A tryptophan on a helix sits amid a patch of mostly hydrophobic side chains on our target, an RxLR effector protein from Phytophthora parasitica. The binder facing it is a 121-residue nanobody. Every structure and binding effect described here is computed, and none is measured.

Target sequence: MRKRSYVRQKQQILQEFVTKAEEYRLNKWLTNGETTYDVWTKLKLEDIPIDELNQFPAFKTYVKYAQQFDDDAYRNWRAYDHPQMVGNSEKEMSVKLWLWAEHKRPDEYVRMALGLER

Starting nanobody: EVQLVESGGGLVQPGGSLRLSCAASGSISLVVESAWYRQAPGKGRELVAGINFFGDTKYADSVKGRFTISRDNAKNTLYLQMNSLRPEDTAVYYCAFGAWELTDFRLKTYWGQGTLVTVSS

Backbone model:
């Protein structure tokens, strides 16, 4: 029992290090203006079938970044946003559409993000 | 127009099994979530099981371990395997798909008309 408790504590400390390193990388990408497609490409996700993506830690990193990117873009979308987040990969676009549905973004925001007029 | 058609409901004894199917008439391109709901007489509709875009599943506590949701992407068909059925599982079961319409990029929820499951001696 105490042996398993030590292992779980050690794994938790290691996970905290990985999480902080990941947060630093995500913040750096956002500050550098990397698009979600730039990160998709850097993480080499294009050739992974959609139904296998969830098995890859790199995809989990992408989703965290895409969420941060979208939260930033959504905050002032009525005042400042122009459509800039789509079009380079049908697979990535499908993932973004899923993300927008998951976060219940208004249809008007999604169409604007896609570069579509009313 | 996309319509969802459920099948597989019926009368079964306690402890029995049923497999529900839900097939879409027509093409659905971007299904982001699929689920089974049920509604017993005099009660509200409740989530039974869901499966998301990536295949992650969730279950109501009352059915966990007895029911299994699955999807056949080649057939665009959603399934619910119901084992160890109990009288309290008696309800009309509905399938639901949340999907983007690609012609106008509007998120829509499609509902089936329901299939009755009765668990009784």
């Amino acid at each position: 029992m105490r042996k398993r408790s030590y292992v779980r504590q050690k794994q938790q400390i290691l996970q905290e290090f990985v999480t902080k390193a990941e947060e630093y990388r995500l913040n750096k990408w956002l500050t550098n203006g990397e698009t979600t497609y730039d990160v998709w490409t850097k993480l080499k996700l294009e050739d992974i079938p959609i139904d296998e993506l969830n098995q890859f830690p790199a995809f989990k990193t992408y989703v965290k970044y895409a969420q941060q990117f979208d939260d930033d873009a959504y905050r002032n979308w009525r005042a400042y946003d122009h459509p800039q987040m789509v079009g380079n990969s049908e697979k990535e676009m499908s993932v973004k559409l899923w993300l927008w549905a998951e976060h219940k973004r208004p249809d008007e925001y999604v169409r604007m993000a896609l570069g579509l007029e009313r | 127009e996309v319509q969802l058609v459920e099948s597989g409901g019926g009368l079964v004894q306690p402890g029995g099994s049923l497999r529900l199917s839900c097939a879409a008439s027509g093409s659905i391109s971007l299904v982001v979530e699929s689920a089974w709901y049920r509604q017993a007489p005099g009660k509200g509709r409740e989530l039974v099981a869901g499966i998301n875009f990536f295949g992650d599943t969730k279950y109501a506590d009352s059915v966990k371990g007895r029911f299994t949701i699955s999807r056949d992407n080649a057939k665009n068909t959603l399934y619910l395997q119901m084992n160890s059925l109990r009288p309290e599982d008696t309800a009309v079961y509905y399938c639901a798909f949340g999907a983007w319409e690609l012609t106008d990029f509007r998120l829509k929820t499609y509902w089936g008309q329901g299939t009755l499951v009765t668990v009784s001696s």

Numbering runs sequentially along each chain, without an antibody scheme. That tryptophan is the target's Trp98. The nanobody's CDR1 and CDR2 loops lie against it, while CDR3 reaches across the target's Leu97 toward Val110 and Arg111. Each candidate is made from the incumbent, the best design so far, and compared with it. Mutations always refer to the nanobody.

## Two phenylalanines

What follows from Phe53Tyr/Phe105Gly? In CDR2, Phe53 packs against the target's Ile50, Ser94, Val95 and Trp98; in CDR3, Phe105 covers its Met93, Leu97, Leu114 and Leu116.

Predicted binding is far weaker, with no reliable pose. Adding a hydroxyl at one hydrophobic contact and stripping another could both hurt, and this pair cannot separate them.

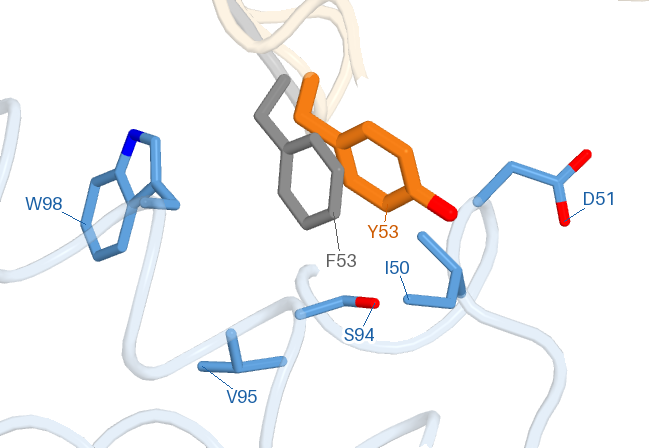
Phe53Tyr laid onto the incumbent's pose near the target's Ile50, Val95 and Trp98, with the old side chain gray, the new one orange and target residues blue. Here and below, any dashes link polar atoms that lie close in one sampled model; some don't hold up in repeat predictions, and the text doesn't count them.

## Valine at 105

What if Phe105Val alone replaces the ring lying across the target's Met93, Leu97, Leu114 and Leu116?

The mutation is predicted to be beneficial, and this candidate becomes the incumbent. Valine packs on the target's Val110, Arg111 and Leu114, and its backbone hydrogen-bonds to Arg111. A compact, branched side chain probably lets the loop settle against this helix.

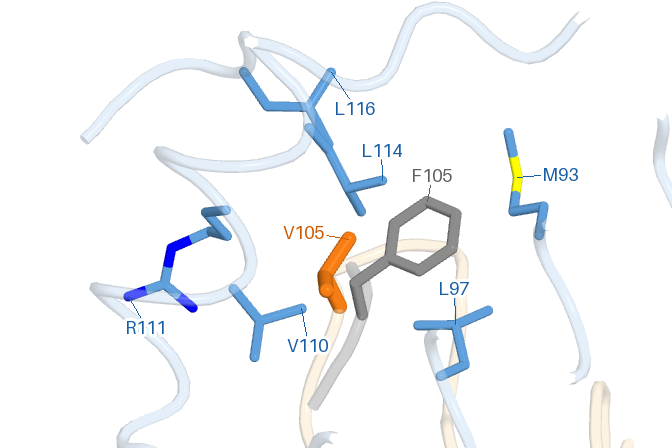
Phe105Val among the target's Met93, Leu97, Val110, Arg111 and Leu114.

## Alanine at 105

How does Val105Ala fare, trimming the side chain that meets the target's Val110, Arg111 and Leu114?

It is predicted to destabilize the complex greatly. Alanine still touches Val110 and Arg111 but loses Leu114 and the backbone hydrogen bond. A lone methyl group seems too small to seat the loop.

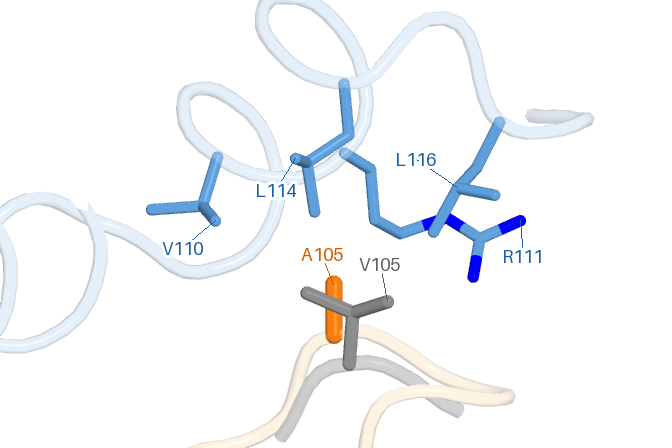
Val105Ala beside the target's Val110, Arg111 and Leu114.

## Glycine at 106

CDR3's Arg106 sits near a like charge, the target's Arg111. What does Arg106Gly do?

The result is computed to be highly unfavorable. Glycine only grazes the target's Asp107, and the nanobody's Asp104 loses a backbone hydrogen bond to Arg111. Added loop flexibility may outweigh any relief from repulsion.

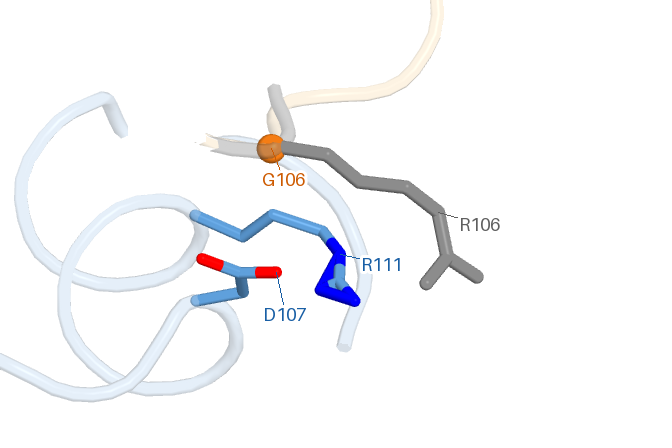
Arg106Gly with the target's Asp107 and Arg111.

## Positions 102 and 105

What about Leu102Phe/Val105Ala, both in CDR3? Leu102 rests on the target's Leu97, and Val105 on its Val110, Arg111 and Leu114.

This candidate is predicted to bind far more weakly and has no dependable pose. Alanine was already costly alone, so we learn only that the phenylalanine does not rescue it.

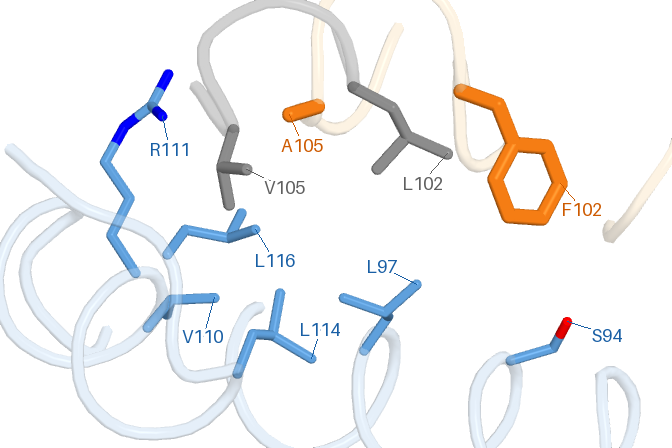
Leu102Phe/Val105Ala near the target's Leu97, Val110, Arg111 and Leu114.

## Isoleucine at 107

Does swapping isomers, Leu107Ile, matter? This CDR3 leucine packs on the target's Ala101 and makes a backbone hydrogen bond to its Asp107.

The swap is predicted to be severely deleterious, and no trustworthy pose emerges. Isoleucine branches closer to the backbone and may distort the loop, though there are no contacts to confirm this.

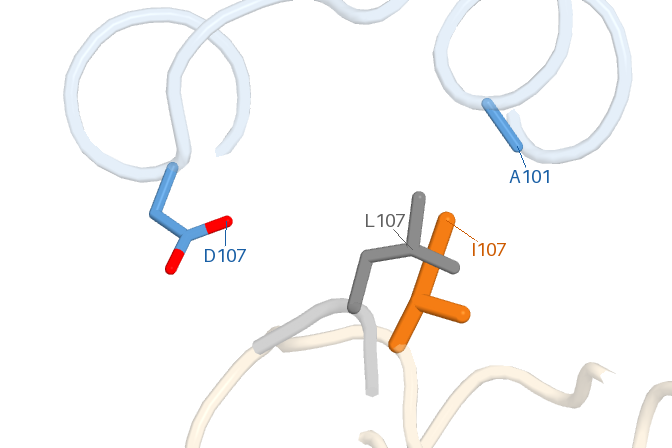
Leu107Ile beside the target's Ala101 and Asp107.

## Arginine at 30

In CDR1, Leu30 lies against the target's Ser94 and Leu97. What happens with Leu30Arg?

Predicted binding is weaker. Arginine keeps the Leu97 contact, forms a salt bridge with the target's Glu90, and hydrogen-bonds to that residue's backbone and to Ser94. Meanwhile the nanobody's Val105 loses its backbone bond to Arg111. The new polar bonds may not repay the cost of taking a charge out of water.

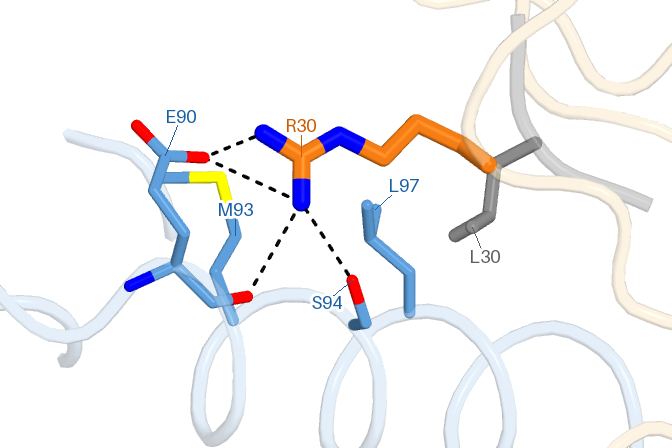
Leu30Arg with the target's Glu90, Ser94 and Leu97.

## Leucine at 53

How does Phe53Leu play out, where the ring meets the target's Ile50, Ser94, Val95 and Trp98?

It is predicted to stabilize the complex, giving a new incumbent that also carries Val105. Leucine keeps all those contacts but Val95, while the neighboring Phe54 gains packing on Ile50 and Val95. The smaller residue apparently leaves its neighbor room to fit.

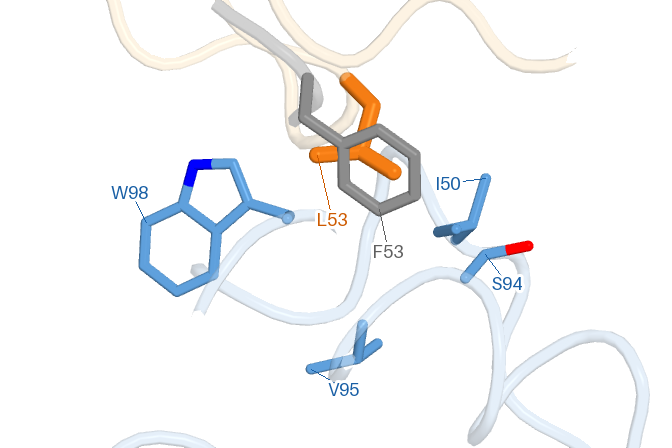
Phe53Leu among the target's Ile50, Ser94, Val95 and Trp98.

## Lysine at 106

In this incumbent, Arg106 just brushes the target's Asp107. What does Arg106Lys change?

The mutation is predicted to be neutral, so arginine stays. Lysine packs on Asp107, and the two long, positive side chains appear interchangeable here, unlike glycine.

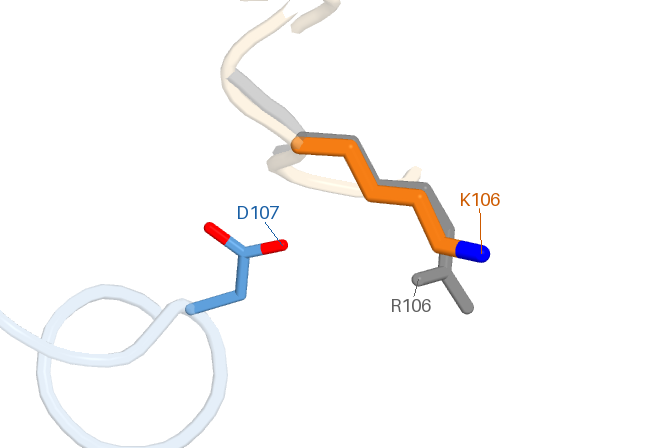
Arg106Lys next to the target's Asp107.

## Positions 53 and 54

What comes of Leu53Arg/Phe54Tyr? The nanobody's Leu53 touches the target's Ile50, Ser94 and Trp98, while Phe54 nestles among the target's Ile50, Leu53, Asn54, Phe59, Val95 and Trp98.

The pair is computed to be very unfavorable, leaving the pose uncertain. Both mutations bring polar groups into a largely hydrophobic patch, and either could be responsible.

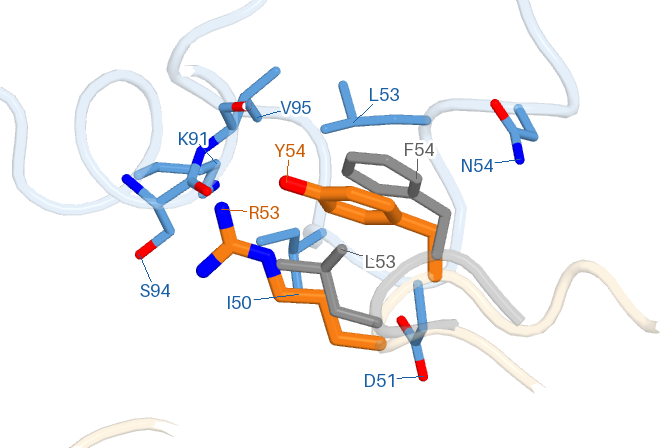
Leu53Arg/Phe54Tyr laid onto the incumbent's pose near the target's Ile50, Leu53, Asn54 and Val95.

## Tyrosine at 52

CDR2's Asn52 makes only glancing contact with the target's Trp98. What does a larger residue do, as in Asn52Tyr?

Predicted binding becomes much weaker. The pose shifts, and tyrosine finds no consistent partner on the target. There may be too little room for a ring.

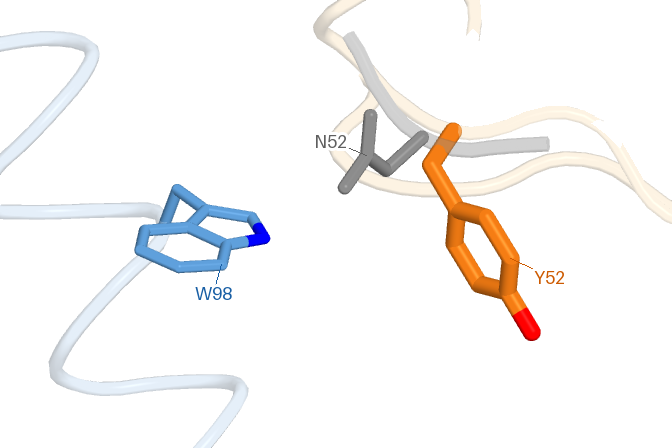
Asn52Tyr near the target's Trp98.

## Histidine at 53

How does Leu53His compare with leucine's packing on the target's Ile50, Ser94 and Trp98?

It is predicted to be strongly deleterious. Histidine holds only Ile50, and the nanobody's Leu30 loses Ser94 as well. A flat, polar ring seems a poor substitute for an aliphatic side chain here.

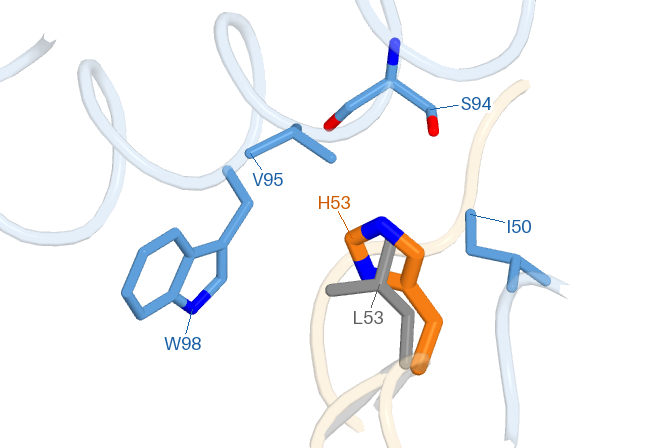
Leu53His with the target's Ile50, Ser94 and Trp98.

## Lysine at 52

What if Asn52Lys puts a charge where asparagine skims the target's Trp98?

This candidate is predicted to bind much more weakly. Lysine forms a salt bridge with the target's Glu102, but the nanobody's Leu53 loses the target's Ile50, and its Asp56 loses a hydrogen bond to the target's Asn54. Like tyrosine, the larger residue probably disturbs how CDR2 sits.

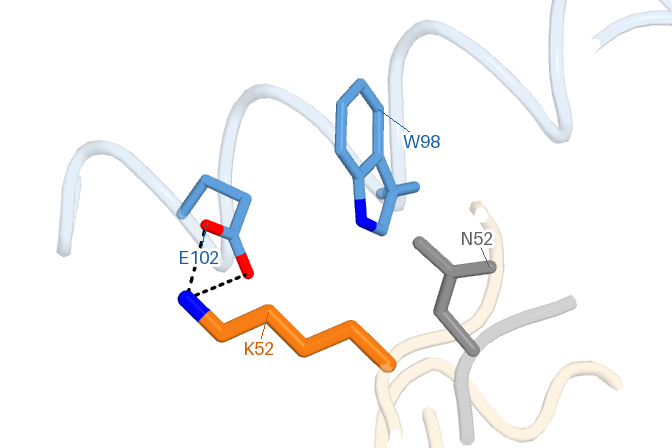
Asn52Lys with the target's Trp98 and Glu102.

## Tyrosine at 53

What should we expect of Leu53Tyr, again facing the target's Ile50, Ser94 and Trp98?

A large destabilization of the complex is predicted. Tyrosine keeps all three contacts and adds a hydrogen bond to Ser94, although the nanobody's Val105 loses the target's Leu114. The local contacts do not explain the drop, but leucine has now outperformed three different rings.

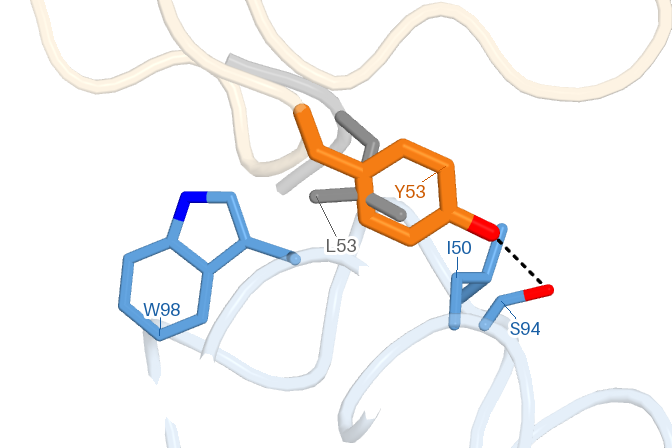
Leu53Tyr against the target's Ile50, Ser94 and Trp98.

## Positions 56 and 105

Where does Asp56Asn/Val105Phe lead? CDR2's Asp56 hydrogen-bonds to the target's Asn54, and Val105 packs on its Val110, Arg111 and Leu114.

The combination is computed to be highly unfavorable, with no convincing pose. Restoring phenylalanine reverses an earlier gain, but the effect of removing the aspartate's charge cannot be isolated.

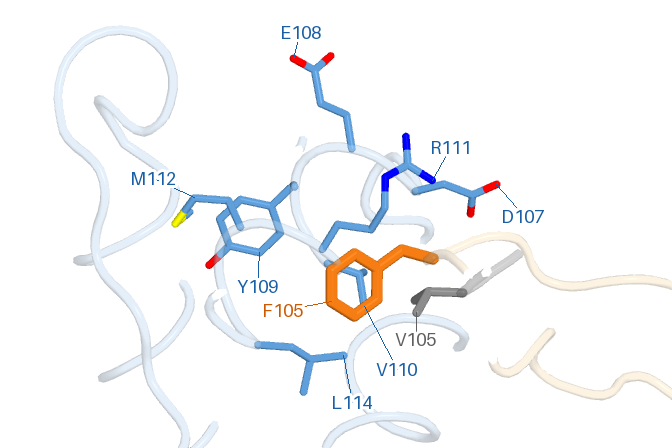
Val105Phe laid onto the incumbent's pose near the target's Val110, Arg111 and Leu114.

## Positions 54 and 105

And Phe54Asn/Val105Pro? Phe54 fills the hydrophobic patch around the target's Phe59, Val95 and Trp98, while Val105 meets its Val110, Arg111 and Leu114.

Predicted binding is far weaker, and the nanobody cannot be placed reliably. Asparagine offers little hydrophobic surface and proline constrains the backbone, so either might account for the loss.

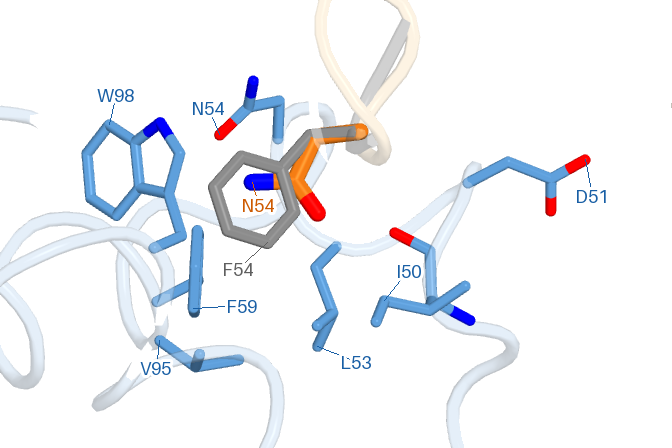
Phe54Asn laid onto the incumbent's pose near the target's Ile50, Phe59, Val95 and Trp98.

## Positions 30 and 54

How does Leu30Asn/Phe54Met fare? Leu30 touches the target's Ser94 and Leu97, and Phe54 its Ile50, Leu53, Asn54, Phe59, Val95 and Trp98.

The pair is predicted to be deleterious. Asparagine retains only Leu97. Methionine packs on just Phe59 and Trp98, with a backbone hydrogen bond to the target's Asn54, while the nanobody's Asp56 loses its bond to that residue. Thinner packing is a plausible cause, though neither mutation is tested alone.

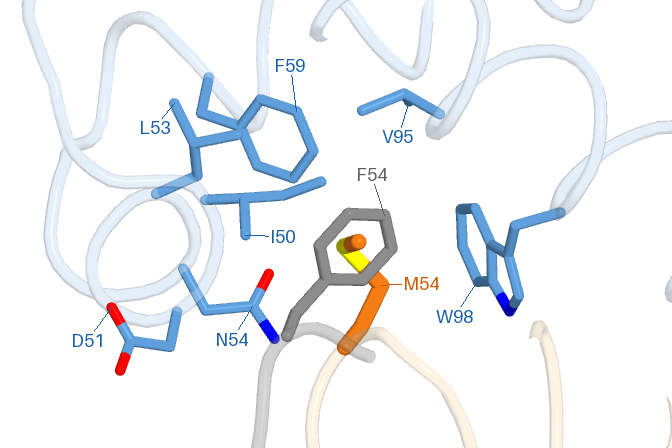
Phe54Met among the target's Ile50, Asn54, Phe59, Val95 and Trp98.

## Positions 33 and 104

What does Glu33Asn/Asp104Pro do? CDR1's Glu33 lies near a like charge, the target's Glu102, and CDR3's Asp104 scarcely reaches its Arg111.

This candidate is predicted to bind more tightly and becomes the incumbent. Asparagine only grazes Glu102, and proline has no lasting target contact. The nanobody's Val32, Trp100 and Leu107 gain contacts, while Leu30 loses the target's Ser94 and Val105 its Leu114. Less repulsion, a stiffer CDR3, or both could explain the gain.

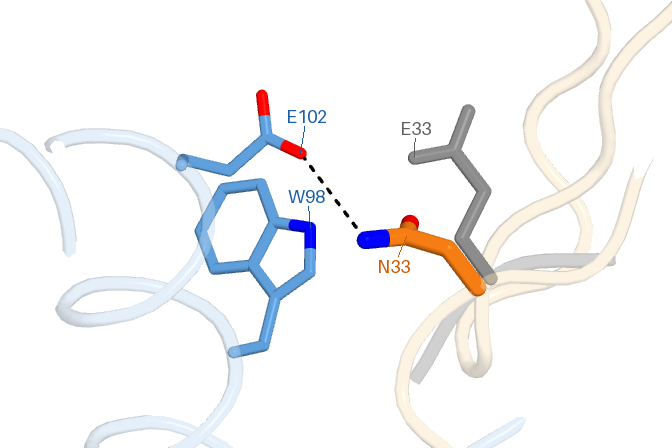
Glu33Asn near the target's Trp98 and Glu102.

## What this target wants

The best design carries Glu33Asn/Phe53Leu/Asp104Pro/Phe105Val. Its interface is modelled with confidence, and its predicted binding is far stronger than that of the starting nanobody.

Final sequence: EVQLVESGGGLVQPGGSLRLSCAASGSISLVVNSAWYRQAPGKGRELVAGINLFGDTKYADSVKGRFTISRDNAKNTLYLQMNSLRPEDTAVYYCAFGAWELTPVRLKTYWGQGTLVTVSS

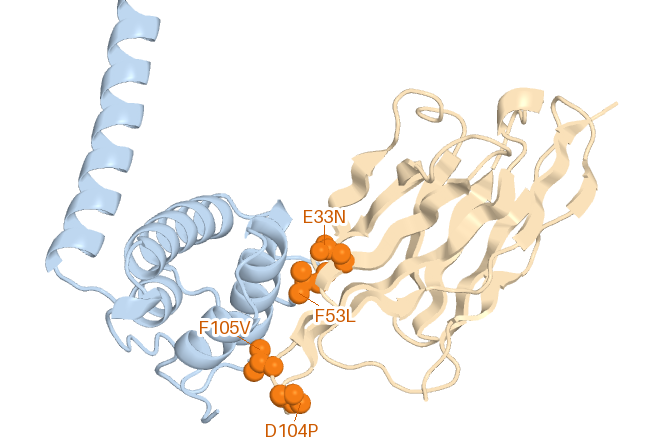
The whole final complex, with the target pale blue, the nanobody pale orange and side chains that differ from the start as orange spheres.

Around the target's Trp98, the predictions favor hydrophobic side chains of well-matched size in CDR2: leucine at 53 beside phenylalanine at 54, although 54 is never varied alone. Asn52 is best left small, and Asp56 supplies a hydrogen bond to the target's Asn54. In CDR1, Leu30 and Val32 cover the target's Leu97.

In CDR3, the nanobody's Trp100, never mutated, packs on the target's Leu97, Trp100, Ala101 and Val110 and hydrogen-bonds to the Leu97 backbone. The predictions favor compact valine at 105, arginine or lysine at 106, and leucine at 107. Uncharged Asn33 and rigid Pro104 are favored as a pair.

They argue against rings at 53, larger residues at 52, phenylalanine or alanine at 105, glycine at 106 and isoleucine at 107. The salt bridges gained at 30 and 52 both come with weaker predicted binding, so on this surface a new polar bond is no substitute for a good fit.